Designing an antibody against a DUF4258 domain-containing protein

The target is a DUF4258 domain-containing protein from Chloroflexota, or possibly one domain of it. Its binding site lies mostly on strands, where leucines and tyrosines form a hydrophobic surface with charged residues nearby.

Target sequence: MTWEEIKLQVSNEAKQLLEERHILEDEVRQVIHHAETEGEKLYLPDENRYLAKLGIGKATFYVEYSIEDGNYIVRSAYAHKAEIKG

Starting antibody Fv: VH: EVQLVESGGGLVQPGGSLRLSCAASGYTSDVYWDNWVRQAPGKGLEWVGRILNVFDIKQYSGKFKGRFTISADTSKNTAYLQMNSLRAEDTAVYYCARGDYDIFSGLAVWGQGTLVTVSS VL: DIQMTQSPSSLSASVGDRVTITCRSSQSISDSNGENSLEWYQQKPGKAPKLLIYKASTLQSGVPSRFSGSGSGTDFTLTISSLQPEDFATYYCFQDYKGRSTFGQGTKVEIK

Structure prediction before any mutation:
């Protein structure tokens, strides 16, 4: 499975959050794909969700998601851009 | 160098409240679990909880029954432990701790601890 | 919460001895990839804990190679291959499996 094949479910609220934080759905797919293929994810038991990260370009992307019936439900995301030092 | 510094400890009466602070410096990222760990005099380490501030995700030991609340202020790179309805058994040194880089690392960086004494 | 039980609670040993401390979890802490979120910490009186081992067997940078960790699932071991005077301390295991972390009760190592 390639990262392009990740089936996202993104609510209107999640779409707004992604737009506000300048995060593309394809970046979210890449993070989830990496987490699921490499196993690099944290489980959040109270919400039955996962937290994962991946470096893409000059930023590290963090995605909180859940899984239902082969679909990946985007709960939240954050991007940390590397600072350029002087 | 990365550093963590706790503050806000002191003497408090049973039933009282106290807020501890954990100020972080020297980090280039803002995505970390800020952990709180305590140690009663002569006793072992006890994990209290942690926060991932950018997601406002909080995790707690079940032992404290909601008396303790962890929060963070990302603009100050500071985490807080709010302790309410304090009891004598909450007397301990309170540490904050983080990993070296991010959410997957062990607790490589610890503060010096701040003493909380709950006594009449 | 997952209980972590250490054995022994205390021990006395001579410089040069091989020391073994065990840690048992109340349920498996291995993930689907076989990774174990198990850490070992050293603490000396009046000081903050120091990370020695993470992921059950990976040595933290700057930690002497006489320290090693092993085990999986529910049973884990910290080994000091040749005990040194500076190794007098209390040792704690710590699990960080699925976001609800706990420490073991500690093992005090005394030098004879």
């Amino acid at each position: 499975m390639t990262w392009e094949e990740i089936k996202l479910q993104v609510s209107n609220e999640a779409k707004q959050l992604l737009e506000e934080r300048h995060i593309l759905e394809d970046e979210v797919r890449q993070v989830i794909h990496h987490a699921e293929t490499e196993g690099e994810k944290l489980y959040l038991p109270d919400e039955n969700r996962y937290l994962a990260k991946l470096g893409i370009g000059k930023a590290t992307f963090y995605v909180e998601y859940s899984i239902e019936d082969g679909n990946y439900i985007v709960r939240s995301a954050y991007a940390h851009k590397a600072e350029i030092k002087g | 160098e990365v550093q963590l510094v706790e503050s806000g400890g002191g003497l408090v009466q049973p039933g009282g409240s106290l807020r501890l602070s954990c100020a972080a410096s020297g980090y280039t990222s803002d995505v970390y679990w800020d952990n709180w760990v305590r140690q009663a005099p002569g006793k072992g380490l006890e994990w209290v909880g942690r926060i991932l501030n950018v997601f406002d995700i909080k995790q707690y030991s079940g032992k404290f029954k909601g008396r303790f609340t962890i929060s963070a202020d990302t603009s100050k790179n500071t985490a807080y432990l709010q302790m309410n309805s304090l009891r004598a058994e909450d007397t301990a040194v309170y540490y904050c701790a983080r990993g070296d880089y991010d959410i997957f690392s062990g607790l490589a960086v610890w503060g010096q601890g701040t003493l909380v004494t709950v006594s009449s | 919460d997952i209980q972590m039980t250490q054995s022994p609670s205390s021990l006395s040993a001579s410089v040069g001895d091989r020391v073994t401390i065990t840690c048992r979890s109340s349920q498996s802490i291995s993930d689907s990839n076989g990774e174990n979120s198990l850490e070992w910490y050293q603490q000396k009186p009046g000081k903050a804990p120091k990370l020695l081992i993470y992921k059950a067997s990976t040595l933290q940078s700057g930690v002497p190679s006489r320290f090693s960790g092993s085990g999986s699932g529910t049973d884990f071991t910290l080994t000091i291959s040749s005990l040194q005077p500076e190794d007098f301390a209390t040792y704690y295991c710590f699990q960080d499996y699925k976001g609800r972390s706990t420490f073991g009760q500690g093992t005090k190592v005394e030098i004879k």

Binder residues carry H: for the heavy chain or L: for the light chain, and target residues have no prefix. Numbering runs sequentially along each chain. All structures and binding effects described here come from computation, and none is an experimental measurement.

At the start, the heavy-chain loops cover Leu42, Leu44, Leu51, Tyr62 and Tyr78 and reach Lys53 and His80. The light chain meets Glu38, Tyr43 and Asp46. Each mutant is made from, and compared with, the working design, meaning the best one so far.

Mutant 1. What does H:Trp33Ile do in CDR-H1? Result: The swap is computed to be strongly unfavorable. The tryptophan rests against Leu42, whereas with isoleucine the binder cannot be placed reliably on the target. A smaller side chain branched near the backbone may fit this spot poorly. The starting design stays.

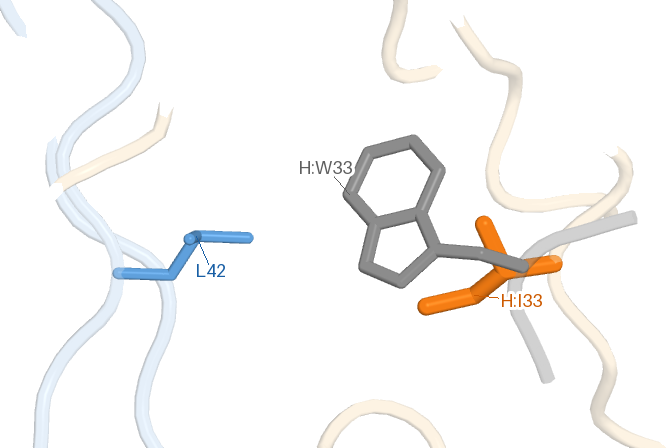
H:Trp33Ile beside Leu42, with the old side chain in gray, the new one in orange and the target in blue. Only one of the repeated predictions is pictured each time, with dashes for its possible hydrogen bonds; a bond that most other predictions lack is treated as absent in the text.

Mutant 2. How does the charge reversal L:Glu35Lys in CDR-L1 fare? Result: It is computed to be favorable and joins the working design. Neither side chain holds a lasting contact with the target, so the effect is probably indirect. Elsewhere, H:Ile57 reaches Leu51, and H:Tyr101 meets Leu42 and hydrogen-bonds to the Leu51 backbone. In exchange, H:Asp30 loses its hydrogen bond to Tyr78, H:Asp102 its salt bridge to Lys53, and H:Ile103 its contact with Leu51.

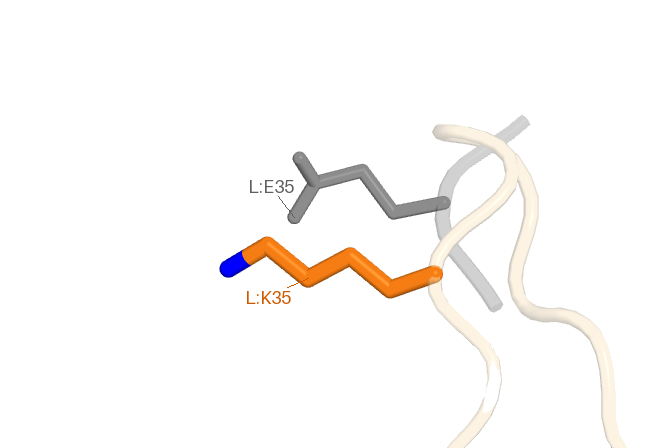
L:Glu35Lys, with no target residue near enough to draw.

Mutant 3. What follows from combining H:Val31Ile, H:Phe55Asn and H:Ile57Val? Result: Together they are computed to be strongly unfavorable. In the working design, H:Val31 touches Tyr62, H:Phe55 lies across Leu51, Tyr62, Ala77 and Tyr78, and H:Ile57 spans Leu44 and Leu51. The mutant yields no trustworthy complex. Polar asparagine facing that hydrophobic patch is a plausible cause, though the swaps cannot be separated.

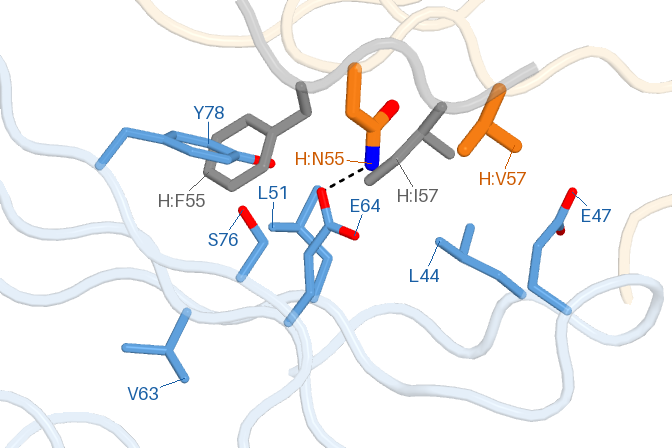
H:Phe55Asn and H:Ile57Val near Leu44, Leu51, Glu64 and Tyr78.

Mutant 4. What about H:Asp30Tyr, H:Phe55Ile and L:Gly99Leu? Result: This set is computed to be highly unfavorable. Beforehand, H:Asp30 sits against His80, H:Phe55 covers its hydrophobic patch and L:Gly99 grazes Pro45. Afterward, the binding arrangement is too uncertain to read. Isoleucine is hydrophobic but shaped unlike a flat ring, and the other swaps add bulk, so any of them could spoil the fit.

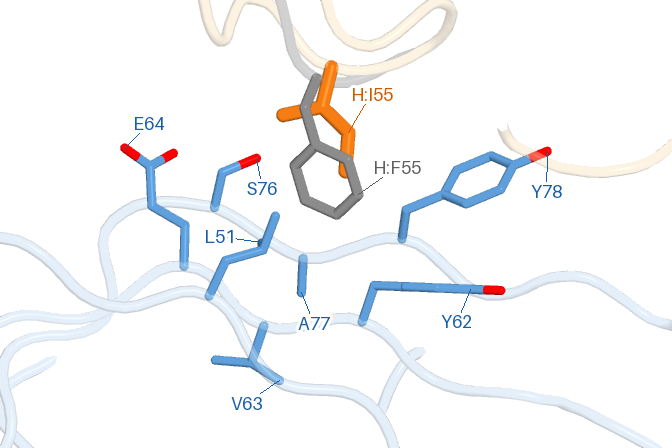
H:Phe55Ile laid onto the earlier design's pose, near Leu51, Tyr62, Ala77 and Tyr78.

Mutant 5. How does the design respond to H:Val31Thr, H:Leu52Tyr and H:Ile57Val? Result: The mutant is computed to be strongly unfavorable. H:Val31 and H:Ile57 supply nonpolar contacts with Tyr62, Leu44 and Leu51, while H:Leu52 only brushes Leu51. No dependable placement emerges after the swaps. Added polarity, a bulkier ring or a shorter reach could each contribute.

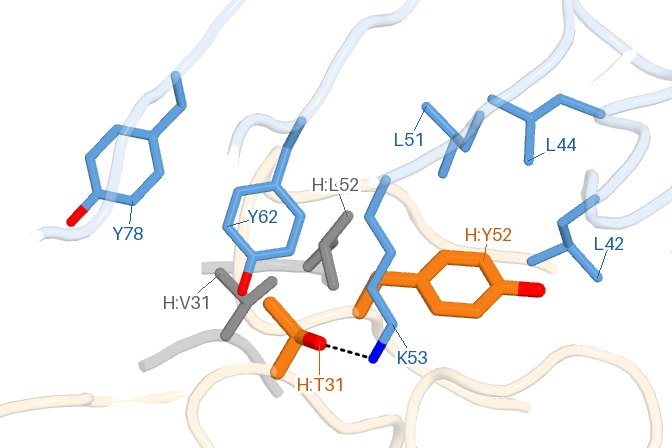
H:Val31Thr and H:Leu52Tyr with Leu42, Leu51, Tyr62 and Tyr78.

Mutant 6. What happens when H:Ile57Lys puts a charge into CDR-H2? Result: The swap is computed to be unfavorable. Lysine keeps the Leu44 contact and forms a salt bridge with Glu64, but it gives up Leu51 and comes close to the positive Arg49. Lost hydrophobic packing and charge repulsion probably outweigh the new ion pair.

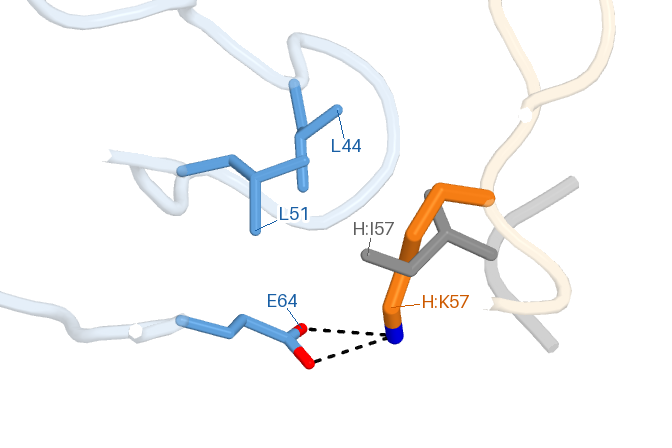
H:Ile57Lys among Leu44, Leu51 and Glu64.

Mutant 7. Where do H:Asp30Thr, L:Lys98Asp and L:Gly99Leu lead? Result: Their joint effect is computed to be unfavorable. The new leucine reaches Leu42, but threonine only skims His80, and L:Asp98 lacks the lysine's faint contact with Pro45. The looser hold on His80, the reversed charge or the loss of a flexible glycine may cost more than the leucine adds.

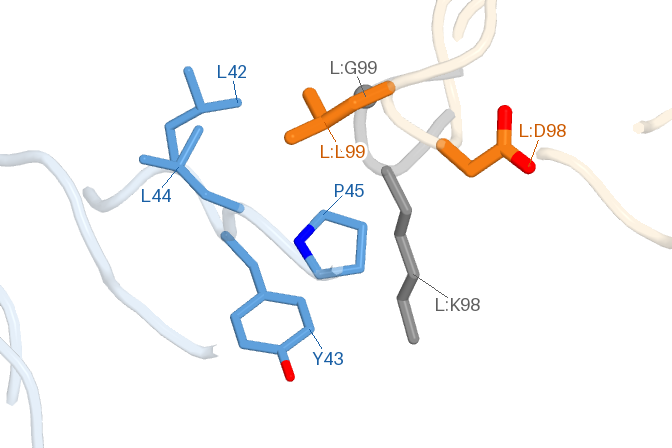
L:Gly99Leu and L:Lys98Asp alongside Leu42, Tyr43, Leu44 and Pro45.

Mutant 8. What does H:Trp33Leu change? Result: It is computed to be roughly neutral and is not kept. Leucine settles against Leu42, which the tryptophan only grazes in this working design, and the binder shifts. H:Asp102 regains its salt bridge with Lys53 and H:Phe104 meets Glu40 and Lys41. Meanwhile H:Ile57 leaves Leu51, and H:Tyr101 loses Leu42 and its backbone hydrogen bond to Leu51. The gains and losses appear to cancel.

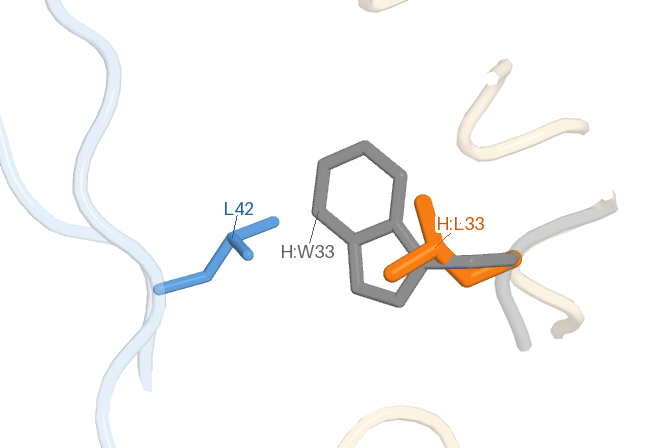
H:Trp33Leu beside Leu42, with the old binder laid onto the new pose.

Mutant 9. How do H:Tyr101Phe, H:Ile103Asp and L:Gly99Asp perform together? Result: The combination is computed to be unfavorable. Phenylalanine keeps the ring contacts with Leu42, Leu51, Lys53 and Tyr62 but has no hydroxyl for the Leu51 backbone. H:Asp103 abandons the isoleucine's contact with Leu42, while L:Asp99 presses against Pro45. Trading a hydrophobic contact for a charge could explain the decline, but no swap is isolated.

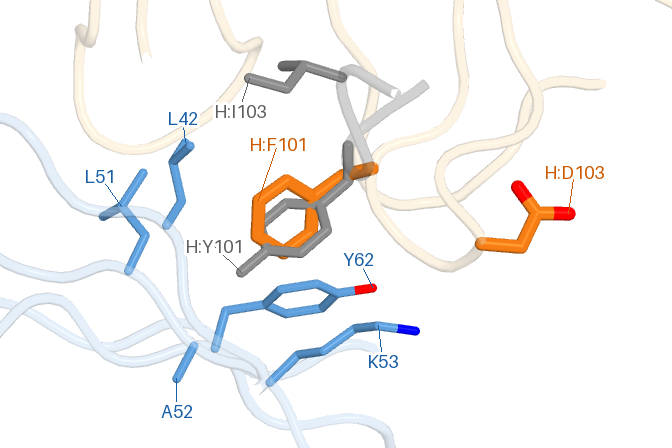
H:Tyr101Phe and H:Ile103Asp near Leu42, Leu51, Lys53 and Tyr62.

Mutant 10. What comes of adding a methyl group to CDR-H3 with H:Gly99Ala? Result: The swap is computed to be strongly favorable and is carried forward with L:Glu35Lys. Neither glycine nor alanine steadily touches the target. H:Val31 gains His80 and H:Tyr101 loses its hydrogen bond to Leu51, which hardly explains so large an effect. Alanine restricts backbone motion, so it may steady the loop in a useful shape.

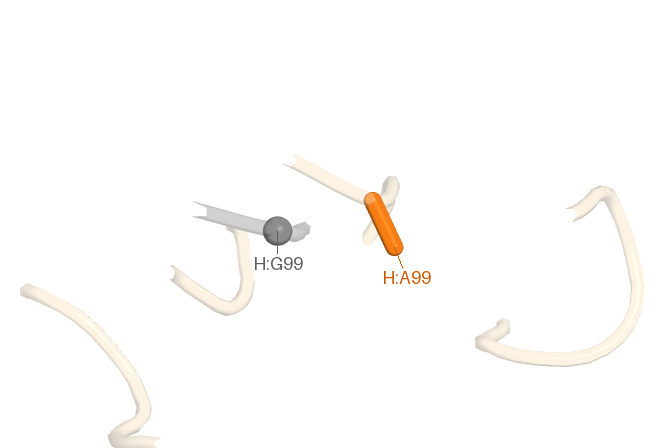
H:Gly99Ala, with no target residue within drawing range.

Mutant 11. What is the effect of H:Phe55Leu, H:Tyr101Gln and L:Arg100Tyr? Result: It is computed to be strongly unfavorable. Glutamine holds none of the ring's contacts, leucine keeps Tyr78 but loses Tyr62, and L:Tyr100 replaces the salt bridge to Asp46 with a hydrogen bond. The binder moves, gaining contacts with Glu40, Lys41 and Lys53, while H:Gln59 loses its hydrogen bond to the Tyr43 backbone. Removal of the H:Tyr101 ring is a likely contributor.

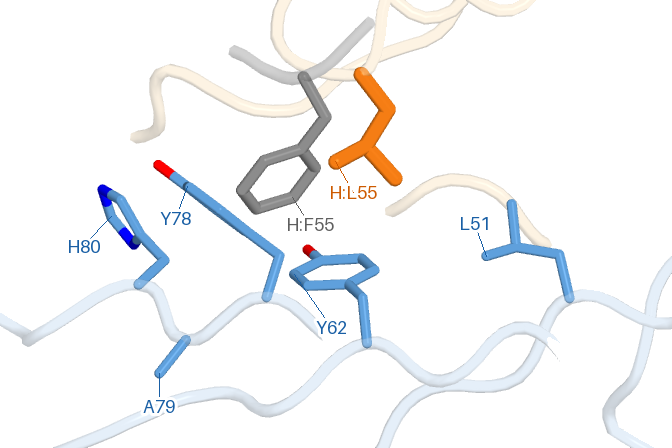
H:Phe55Leu with Leu51, Tyr62, Tyr78 and His80.

Mutant 12. How does a different aromatic ring, H:Trp33Phe, fare? Result: This swap is computed to be highly unfavorable. Phenylalanine still meets Leu42, but the binder shifts, parting H:Val31 from His80, H:Ile57 from Leu51 and H:Tyr101 from Leu42. H:Asp102 and H:Phe104 gain the same contacts as in mutant 8. A similar shift is neutral there, so its cost may depend on the background, which now includes H:Ala99.

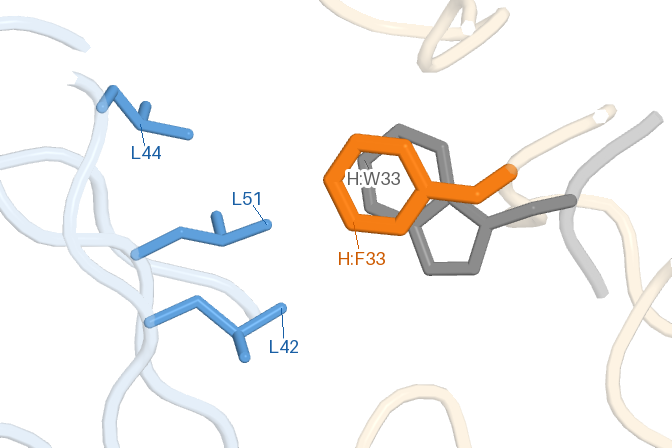
H:Trp33Phe near Leu42, Leu44 and Leu51.

Mutant 13. What do H:Tyr101Val, L:Asn33His and L:Arg100Met bring? Result: They are computed to be strongly unfavorable as a group. Valine loses the tyrosine's contacts, and methionine lets go of Pro45 and Asp46. Histidine rests on Glu38 and Gly39. The repositioned heavy chain makes new contacts with Leu44, Leu51 and Ser76, although H:Val31 leaves His80 and H:Ile57 leaves Leu51. The scattered gains apparently cannot replace the ring and the salt bridge.

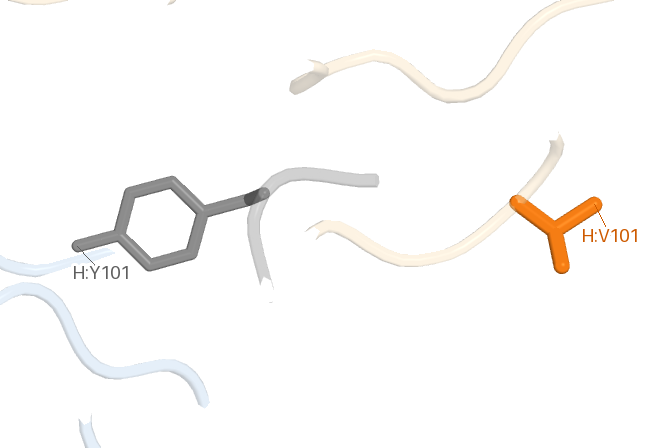
H:Tyr101Val with the old binder laid onto the new pose and no target residue close enough to show.

Mutant 14. What happens with H:Ser29Asp, H:Phe55Leu and H:Tyr101Phe? Result: The mutant is computed to be favorable, and all three swaps enter the working design. H:Phe101 keeps the tyrosine's partners and adds Ala52. H:Leu55 holds Tyr78 and trades Tyr62 for Ala77, while H:Val31 exchanges His80 for Tyr78. Neither H:Ser29 nor H:Asp29 has a stable target contact. With the Leu51 hydrogen bond already gone, the tyrosine hydroxyl may be dispensable, though no single swap can take the credit. Two of these swaps appear in mutants 9 and 11, so a losing combination does not rule out its members.

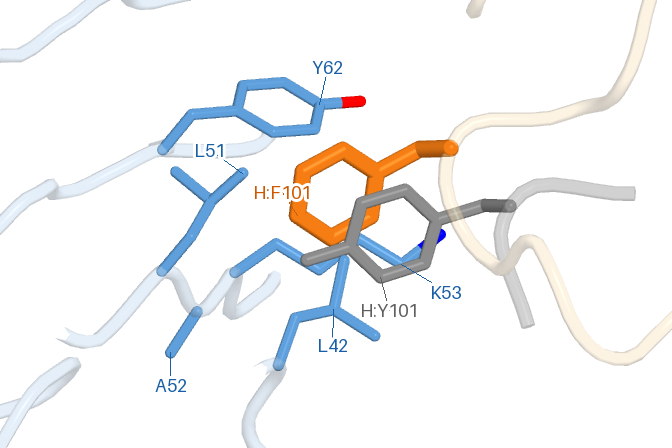
H:Tyr101Phe among Leu42, Leu51, Ala52, Lys53 and Tyr62.

Mutant 15. How do the aromatic swaps H:Leu55Phe, H:Ile57Tyr and L:Arg100Tyr work out? Result: The set is computed to be strongly unfavorable. Phenylalanine adds Leu51, Tyr62 and Ser76. H:Tyr57 keeps Leu44 and hydrogen-bonds to Glu47 but leaves Leu51 and Glu64. The Asp46 salt bridge becomes a hydrogen bond, and H:Gln59 releases the Tyr43 backbone. These losses seem to matter more than the phenylalanine's wider coverage.

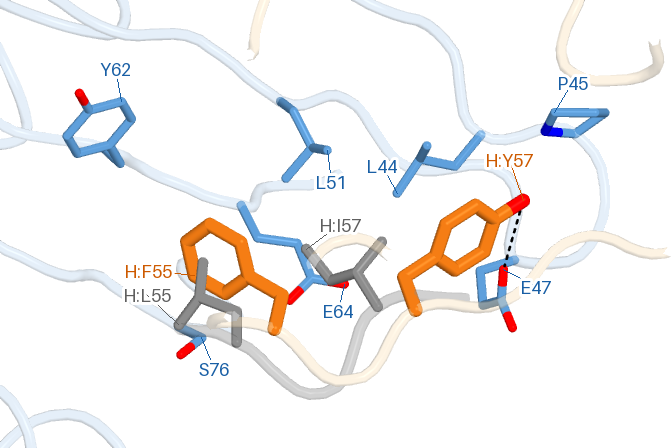
H:Leu55Phe and H:Ile57Tyr near Leu44, Glu47, Leu51, Tyr62 and Glu64.

Mutant 16. What follows from H:Asp30Leu, H:Gln59Gly and H:Phe101Arg? Result: This mutant is computed to be strongly unfavorable. It removes the side chains that hydrogen-bond to His80 and the Tyr43 backbone, and no reliable complex remains to inspect. Arginine probably also suits the phenylalanine's place poorly, since it would bring a positive charge between leucines and next to Lys53.

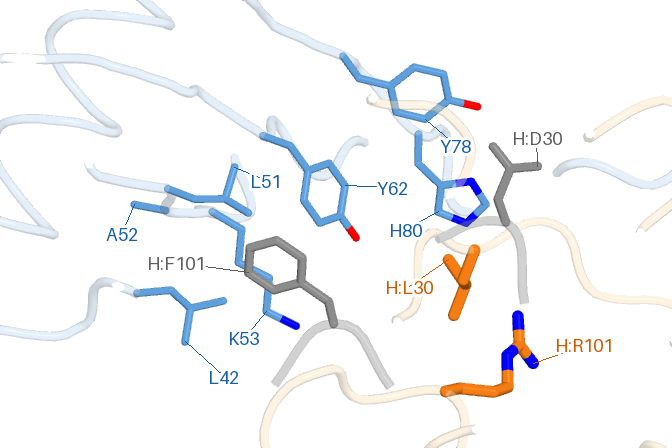
H:Phe101Arg and H:Asp30Leu laid onto the earlier design's pose, near Leu42, Leu51, Lys53, Tyr62 and His80.

The best design overall is mutant 14, which carries L:Glu35Lys, H:Gly99Ala, H:Ser29Asp, H:Phe55Leu and H:Tyr101Phe. It is computed to be far more favorable than the start, and its interface is predicted with confidence.

Final sequence: VH: EVQLVESGGGLVQPGGSLRLSCAASGYTDDVYWDNWVRQAPGKGLEWVGRILNVLDIKQYSGKFKGRFTISADTSKNTAYLQMNSLRAEDTAVYYCARADFDIFSGLAVWGQGTLVTVSS VL: DIQMTQSPSSLSASVGDRVTITCRSSQSISDSNGKNSLEWYQQKPGKAPKLLIYKASTLQSGVPSRFSGSGSGTDFTLTISSLQPEDFATYYCFQDYKGRSTFGQGTKVEIK

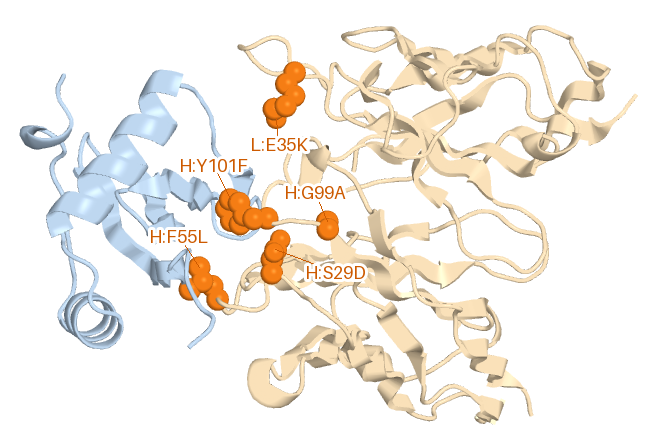
The whole final complex, with the target in pale blue, the binder in pale orange and the side chains that differ from the start as orange spheres.

The predictions favor a binder that covers the target's hydrophobic strands with closely fitted nonpolar side chains. At the center they favor an aromatic ring, H:Phe101 or tyrosine, against Leu42, Leu51, Lys53 and Tyr62. Around it sit H:Trp33 on Leu42 and Leu51, H:Ile57 across Leu44 and Leu51, H:Val31 on Tyr62, and H:Leu55 or phenylalanine on Tyr78.

At the rim, the favored design has polar partners: H:Asp30 for His80, H:Gln59 for the Tyr43 backbone, L:Asn33 for the Glu38 backbone, and the positive L:Arg100 and H:Lys65 for Asp46. H:Ala99 and L:Lys35 each improve predicted binding without steady target contact, so loop residues behind the interface also deserve attention.

The predictions argue against lysine in place of H:Ile57 and against isoleucine or phenylalanine in place of H:Trp33, where leucine only breaks even. They also discourage removing the ring of H:Phe101, replacing L:Arg100, or putting asparagine or isoleucine in place of H:Leu55, although those warnings rest on mutants with several swaps at once.